The target was a rhodanese-like domain-containing protein from a Saprospiraceae bacterium.

Target sequence: MILSCKEQKTATAPDLQNAENAPAFNTDIDIPTAKNMIAQSPKIVLLDVRTPEEIALGKIGDAVEIDITSPDFNEKVAALDKSKEYIVYCAAGGRSAKAVHMMKELGFDKTYNLKAGYTGWAKAQ

Starting nanobody sequence (numbered sequentially, not by an antibody scheme): QVQLVESGGGLVQAGGSLRLSCAASGSIISINDMGWYRQAPGKQRELVAAIYSDGSTLYADSVKGRFTLSRDNAKNTVYLQMNSLKPEDTAVYYCNVIEPPGYWGQGTQVTVSS

Here is the predicted structure of the unmutated complex.
Amino acid sequence: MILSCKEQKTATAPDLQNAENAPAFNTDIDIPTAKNMIAQSPKIVLLDVRTPEEIALGKIGDAVEIDITSPDFNEKVAALDKSKEYIVYCAAGGRSAKAVHMMKELGFDKTYNLKAGYTGWAKAQ
Amino acid sequence: QVQLVESGGGLVQAGGSLRLSCAASGSIISINDMGWYRQAPGKQRELVAAIYSDGSTLYADSVKGRFTLSRDNAKNTVYLQMNSLKPEDTAVYYCNVIEPPGYWGQGTQVTVSS
């Protein structure tokens, strides 16, 4: 009679029914995945690590711009909010993979590398 | 460290052509992302053309169809073929390795007279 109350506090939800619901942090993602993540999570931050001259020719949305080739890259990245999720991109994925690695060393645990970069993004629009 | 040497600049009449070269002298760097930039007096530096690690290219709208970027990885050299040159192409042209920490050449002057 009175024991039935205890059974309601255990969530028996198969809350892990699909391991593919979100990509693992600190991994490469493709363009369709990035588009879905941006659409579903307006708080996710786009981080463009290209040079200002490259960015002048176009960028993704309102991306935060921190040039990885600048000597102040680590200082500027360290000032970012570590609790947020980041999609990090460059032109073709190489520089941004390095950026994700450096960000992990700076205490950022919620990052994704856009493997196709801006060149892939622009083609997919 | 890595040294970049631009060459091939000069004075040319409008409608003429020039070919710029950028040779890397260091042997410890992989040249995956390379760019040509230009700066005219009193203007901000701008990207002219880039070639990326995946083979993709990017051109400024002002040079599309006139300039062609190519790369010879065996020689650690990139080339910029500039055709149908205009006076507004007059600038110092810089080669850049777009990798941390970033490597720039000294620049080569291109002057296009009308």

All structures and binding changes were computed, not measured.

In round 1, with Y52L and E99H in the binder, predicted binding was greatly diminished. In the starting design, CDR2 residue Y52 hydrogen-bonded to target E54 and packed against target A91, A92 and T119, while CDR3 residue E99 formed a salt bridge with target K98. Leucine lacks the hydroxyl and histidine the negative charge, but the variant could not be placed reliably, and neither substitution could be singled out.

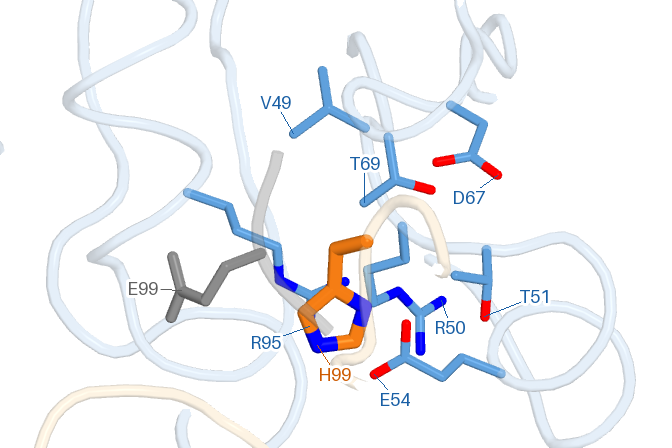
E99H overlaid on the earlier pose near target T51, E54, T69 and R95, with the old side chain gray, the new one orange and target residues blue. In every panel, a dashed line is a polar contact in that particular model; the text goes by what most predictions agree on, which may be fewer bonds.

Round 2 tested Y52F alone, and the binder was predicted to bind far less readily. Again no dependable pose emerged. Phenylalanine retains the ring and lacks only the hydroxyl, which pointed to the hydrogen bond with target E54 as an anchor.

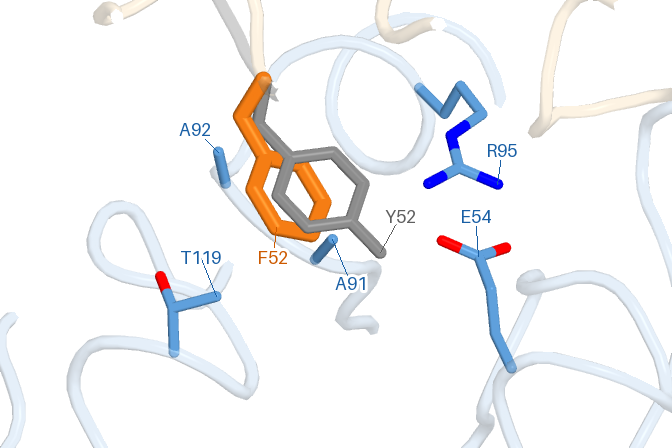
Y52F overlaid on the earlier pose, with target E54, A91, A92, R95 and T119.

Round 3 introduced G102S in CDR3, which was computed to stabilize binding. Both glycine and serine only grazed target T69, so the contacts did not explain the gain. This variant became the running best.

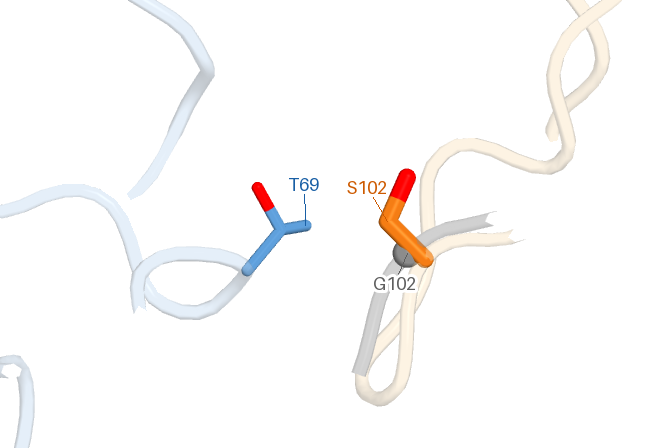
G102S with target T69.

In the presence of Y52F and Y59D, in round 4, modelled binding fell sharply. Binder F52 still packed against target A91 and T119 and added A92, but lost both the hydrogen bond and the packing with target E54. Binder position 59, also in CDR2, brushed target L57 before and after. The missing hydroxyl was a plausible cause, although the aspartate could have contributed.

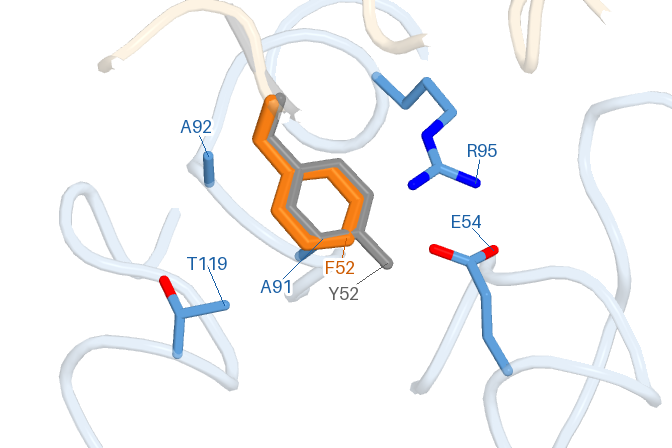
Y52F with target E54, A91, A92, R95 and T119.

Carrying Y59F in round 5, the binder was predicted to bind about as before. Either ring made only marginal contact with target L57, suggesting that this hydroxyl did little at the interface. The running best was retained.

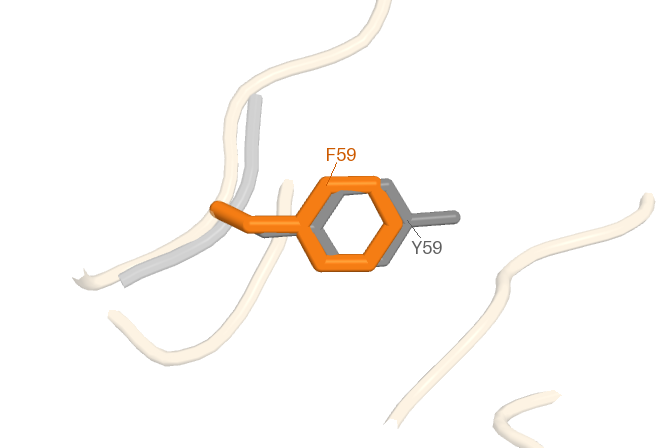
Y59F, with no target residue near enough to be drawn.

Round 6 tested Y59R, which was computed to be roughly neutral for binding. Arginine kept the same glancing contact with target L57. Tolerance of both a ring and a flexible cation was consistent with a peripheral position, and Y59 was kept.

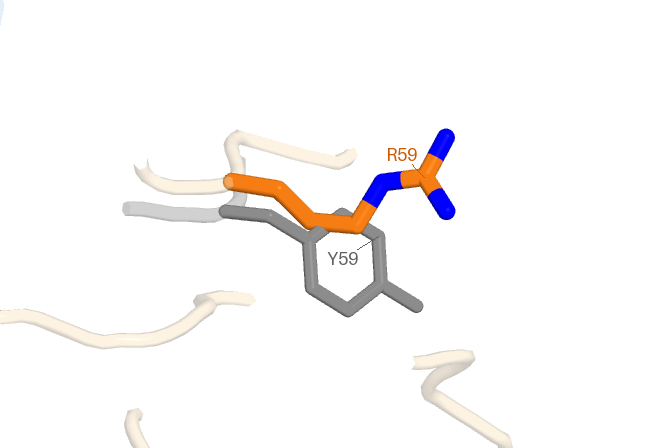
Y59R, with no target residue within drawing range.

With S56W in round 7, predicted binding was greatly reduced. The CDR2 serine had packed against target T119; tryptophan kept that contact and also reached target K123. A broader contact was therefore no benefit, possibly because the bulky indole fitted poorly where a small polar side chain had sat.

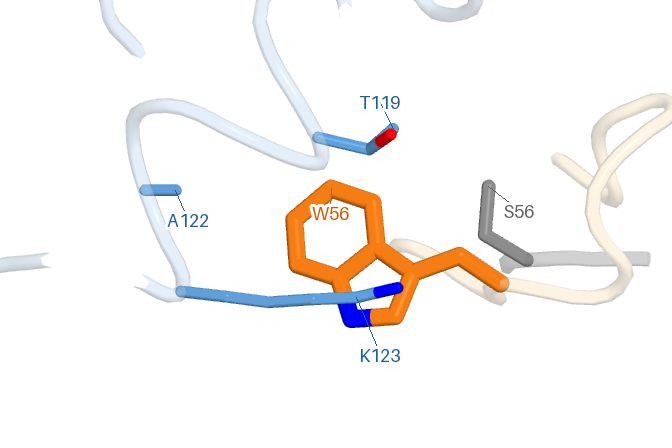
S56W with target T119, A122 and K123.

Round 8 applied Y52F alone to the running best, and the binder was expected to bind less readily, though the drop was smaller than in round 2. The ring stayed against target A91 and T119, while its hydrogen bond and packing with target E54 disappeared. This isolated substitution supported a role for the hydroxyl as a donor to the glutamate.

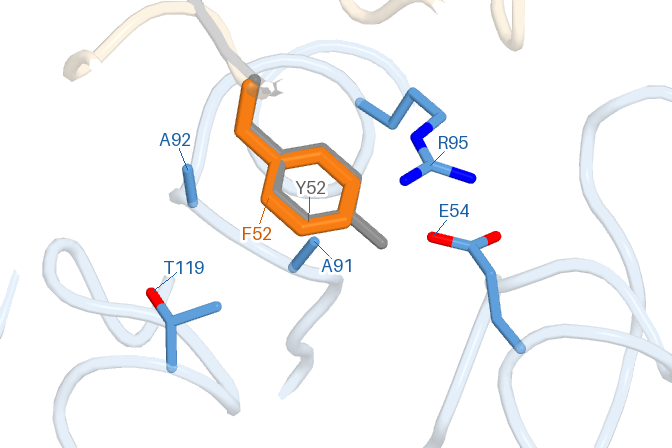
Y52F shown among target E54, A91, A92, R95 and T119.

Round 9 combined S56Y and Y59T, a pair computed to destabilize binding. Like tryptophan, binder Y56 lay against target T119 and K123, while binder T59 lost the faint contact with target L57. The parallel with round 7 suggested that large aromatics did not suit position 56, although the threonine's share was unresolved.

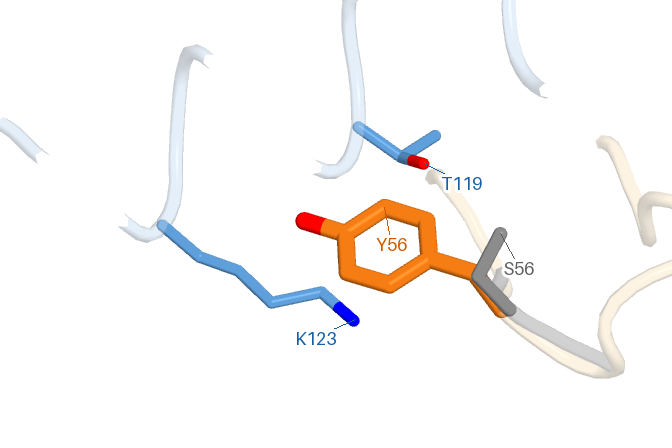
S56Y with target T119 and K123.

In the presence of D54N and P101K, in round 10, modelled binding was enhanced. Binder position 54 in CDR2 went from packing against target A92 to grazing it, and K101 in CDR3 came just within reach of target E53, where proline had made no stable contact. Elsewhere, binder L58 gained packing against target Y118, and binder E99 gained packing against target T69 and a salt bridge with target R95. The salt bridges from binder D33 to target R95 and binder R45 to target E53 were lost, as was a backbone hydrogen bond between binder I98 and target R95. Both substitutions made the binder more positive, which may have suited the acidic target residues E53 and E54, but their effects could not be separated. Both entered the running best.

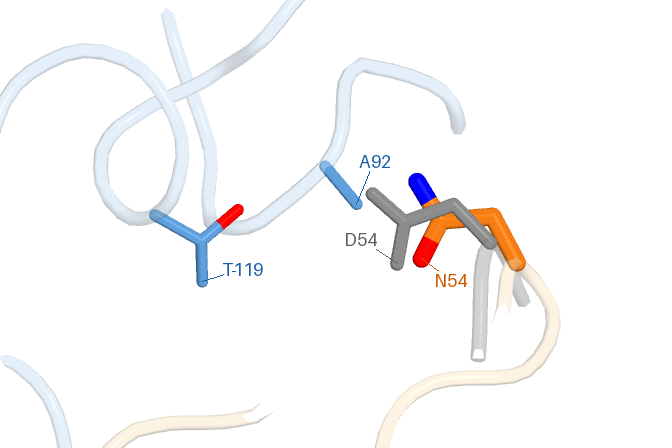
D54N with target A92 and T119.

Given L58F and E99T in round 11, the binder was predicted to bind much as before, in a shifted pose. In CDR2, F58 kept target L57 but exchanged target Y118 for E53 and E54. Binder T99 lost the salt bridge with target R95 and only skimmed target T69 and K98. Binder D33 regained its bridge to target R95, binder L47 made a backbone hydrogen bond with target E53, and binder N54 packed against target A92. These gains may have offset the losses, which also included binder Y37 against target E53, binder L47 against target L57, and a hydrogen bond from binder S56 to target T119. Neither substitution was kept.

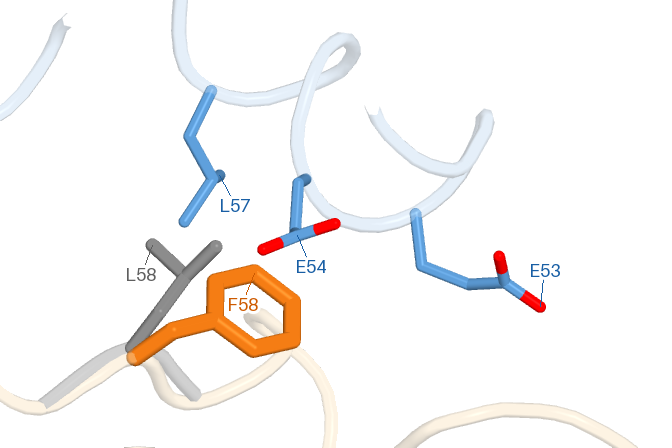
L58F with target E53, E54 and L57, the old binder overlaid on the new pose.

Round 12 introduced S53I in CDR2, which was computed to be strongly destabilizing for binding. Serine had made no lasting target contact, and isoleucine merely brushed target A92 and G94. Binder D33 bridged to target R95, and binder N54 gained contact with target A92 and a hydrogen bond to T119. However, binder L47, L58 and I98 lost their packing against target L57, Y118 and E54, respectively. The branched side chain may have disturbed the loop's seating, at a cost the new polar contacts did not repay.

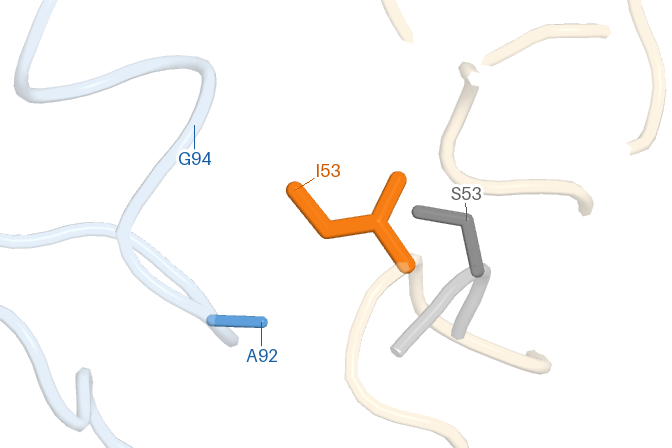
S53I with target A92 and G94.

With I31S in CDR1 and P100N in CDR3, in round 13, predicted binding improved. Neither position contacted the target consistently before or after, so the contacts offered no explanation. Both substitutions were carried into the running best.

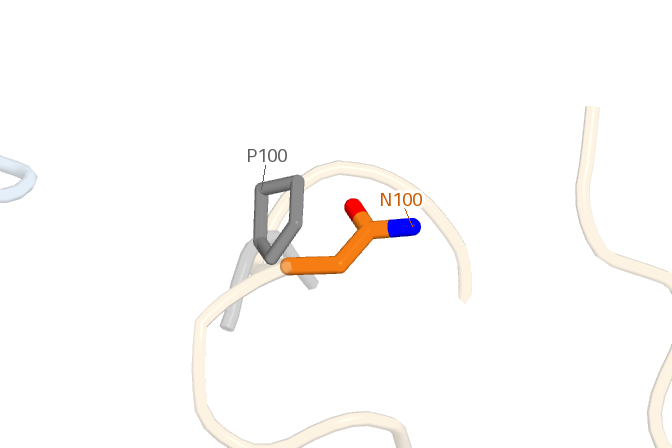
P100N, with no target residue close enough to be drawn.

Round 14 paired L58Y with Y59L, and the binder was predicted to bind far less readily. Binder Y58 kept target L57 but lost Y118, and binder L59 no longer reached target L57. Tyrosine may have fitted this nonpolar contact less well than leucine, but the paired substitution left the cause uncertain.

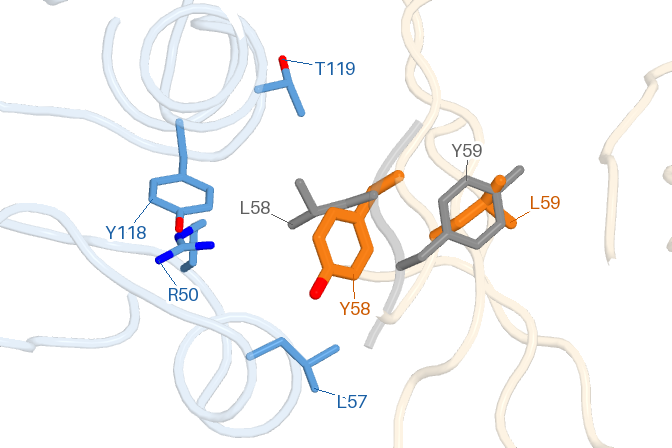
L58Y and Y59L with target R50, L57, Y118 and T119.

Round 15 combined L58I and E99W, which were computed to destabilize binding severely. Binder I58 likewise retained target L57 without Y118. Binder W99 made no sustained target contact, giving up the packing against target T69 and R95 and the salt bridge. Similar losses had been tolerated in round 11, perhaps because replacement contacts formed there.

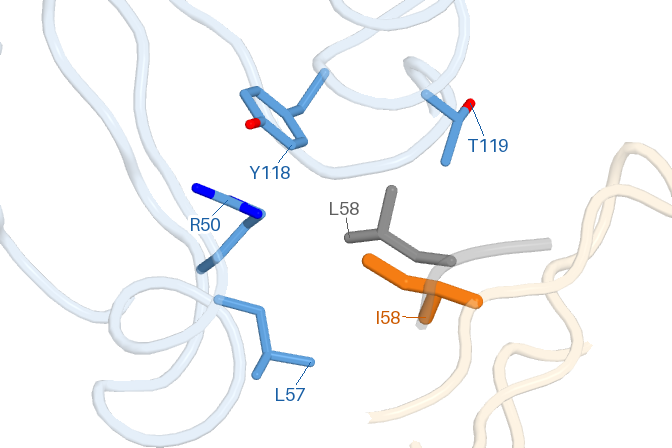
L58I with target R50, L57, Y118 and T119.

In the presence of I98L and E99K, in round 16, modelled binding was greatly diminished. In CDR3, L98 packed against target E54 as isoleucine had. Binder K99 still lay against target T69 but placed a positive charge beside target R95, and the hydrogen bond from binder S56 to target T119 was lost. Repulsion in place of a salt bridge was the likeliest explanation, although it was not tested alone.

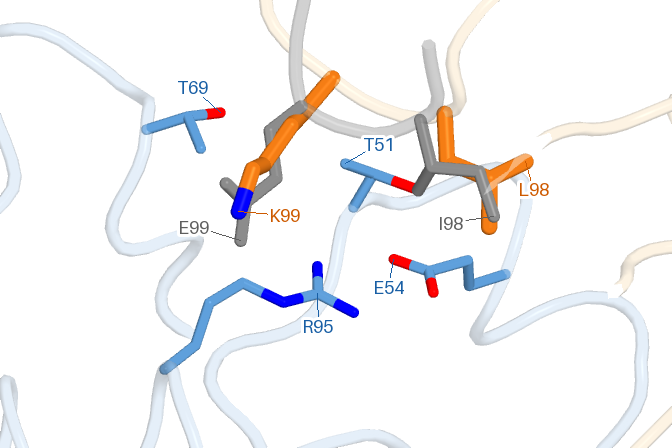
I98L and E99K with target T51, E54, T69 and R95.

The best design overall was that of round 13, carrying I31S, D54N, P100N, P101K and G102S. It was predicted to bind far better than the starting design, with a confidently modelled interface.

Final sequence: QVQLVESGGGLVQAGGSLRLSCAASGSIISSNDMGWYRQAPGKQRELVAAIYSNGSTLYADSVKGRFTLSRDNAKNTVYLQMNSLKPEDTAVYYCNVIENKSYWGQGTQVTVSS

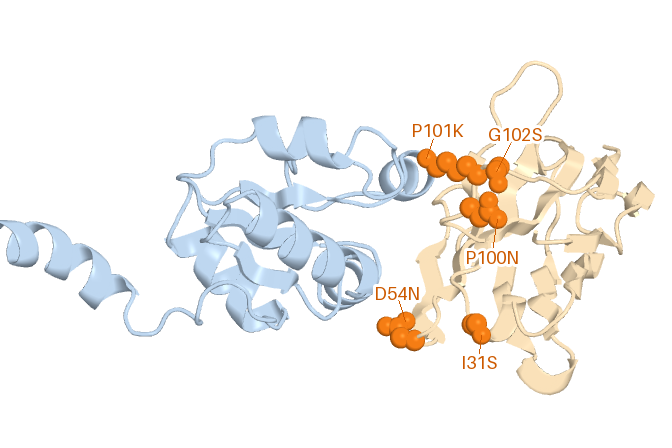
The final complex, with the target pale blue, the binder pale orange and side chains differing from the start as orange spheres.

The predictions favored keeping the main contact residues and varying the loop positions around them. Binder position 52 called for tyrosine, with its ring against target A91 and T119 and its hydroxyl bonded to target E54. Position 56 suited a small polar residue able to hydrogen-bond to target T119. Leucine at 58 spanned target L57 and Y118, and an acidic residue at 99 complemented target R95, although these preferences rested on paired substitutions and one replacement pair was tolerated. Binder framework residues Y37 and L47, never varied, together covered target E53, E54 and L57, while aliphatic binder I98 lay against target E54. Binder position 59 accepted phenylalanine or arginine. The predictions argued against removing the hydroxyl at 52, placing isoleucine at 53 or a large aromatic at 56, and, less certainly, bringing a positive charge next to target R95.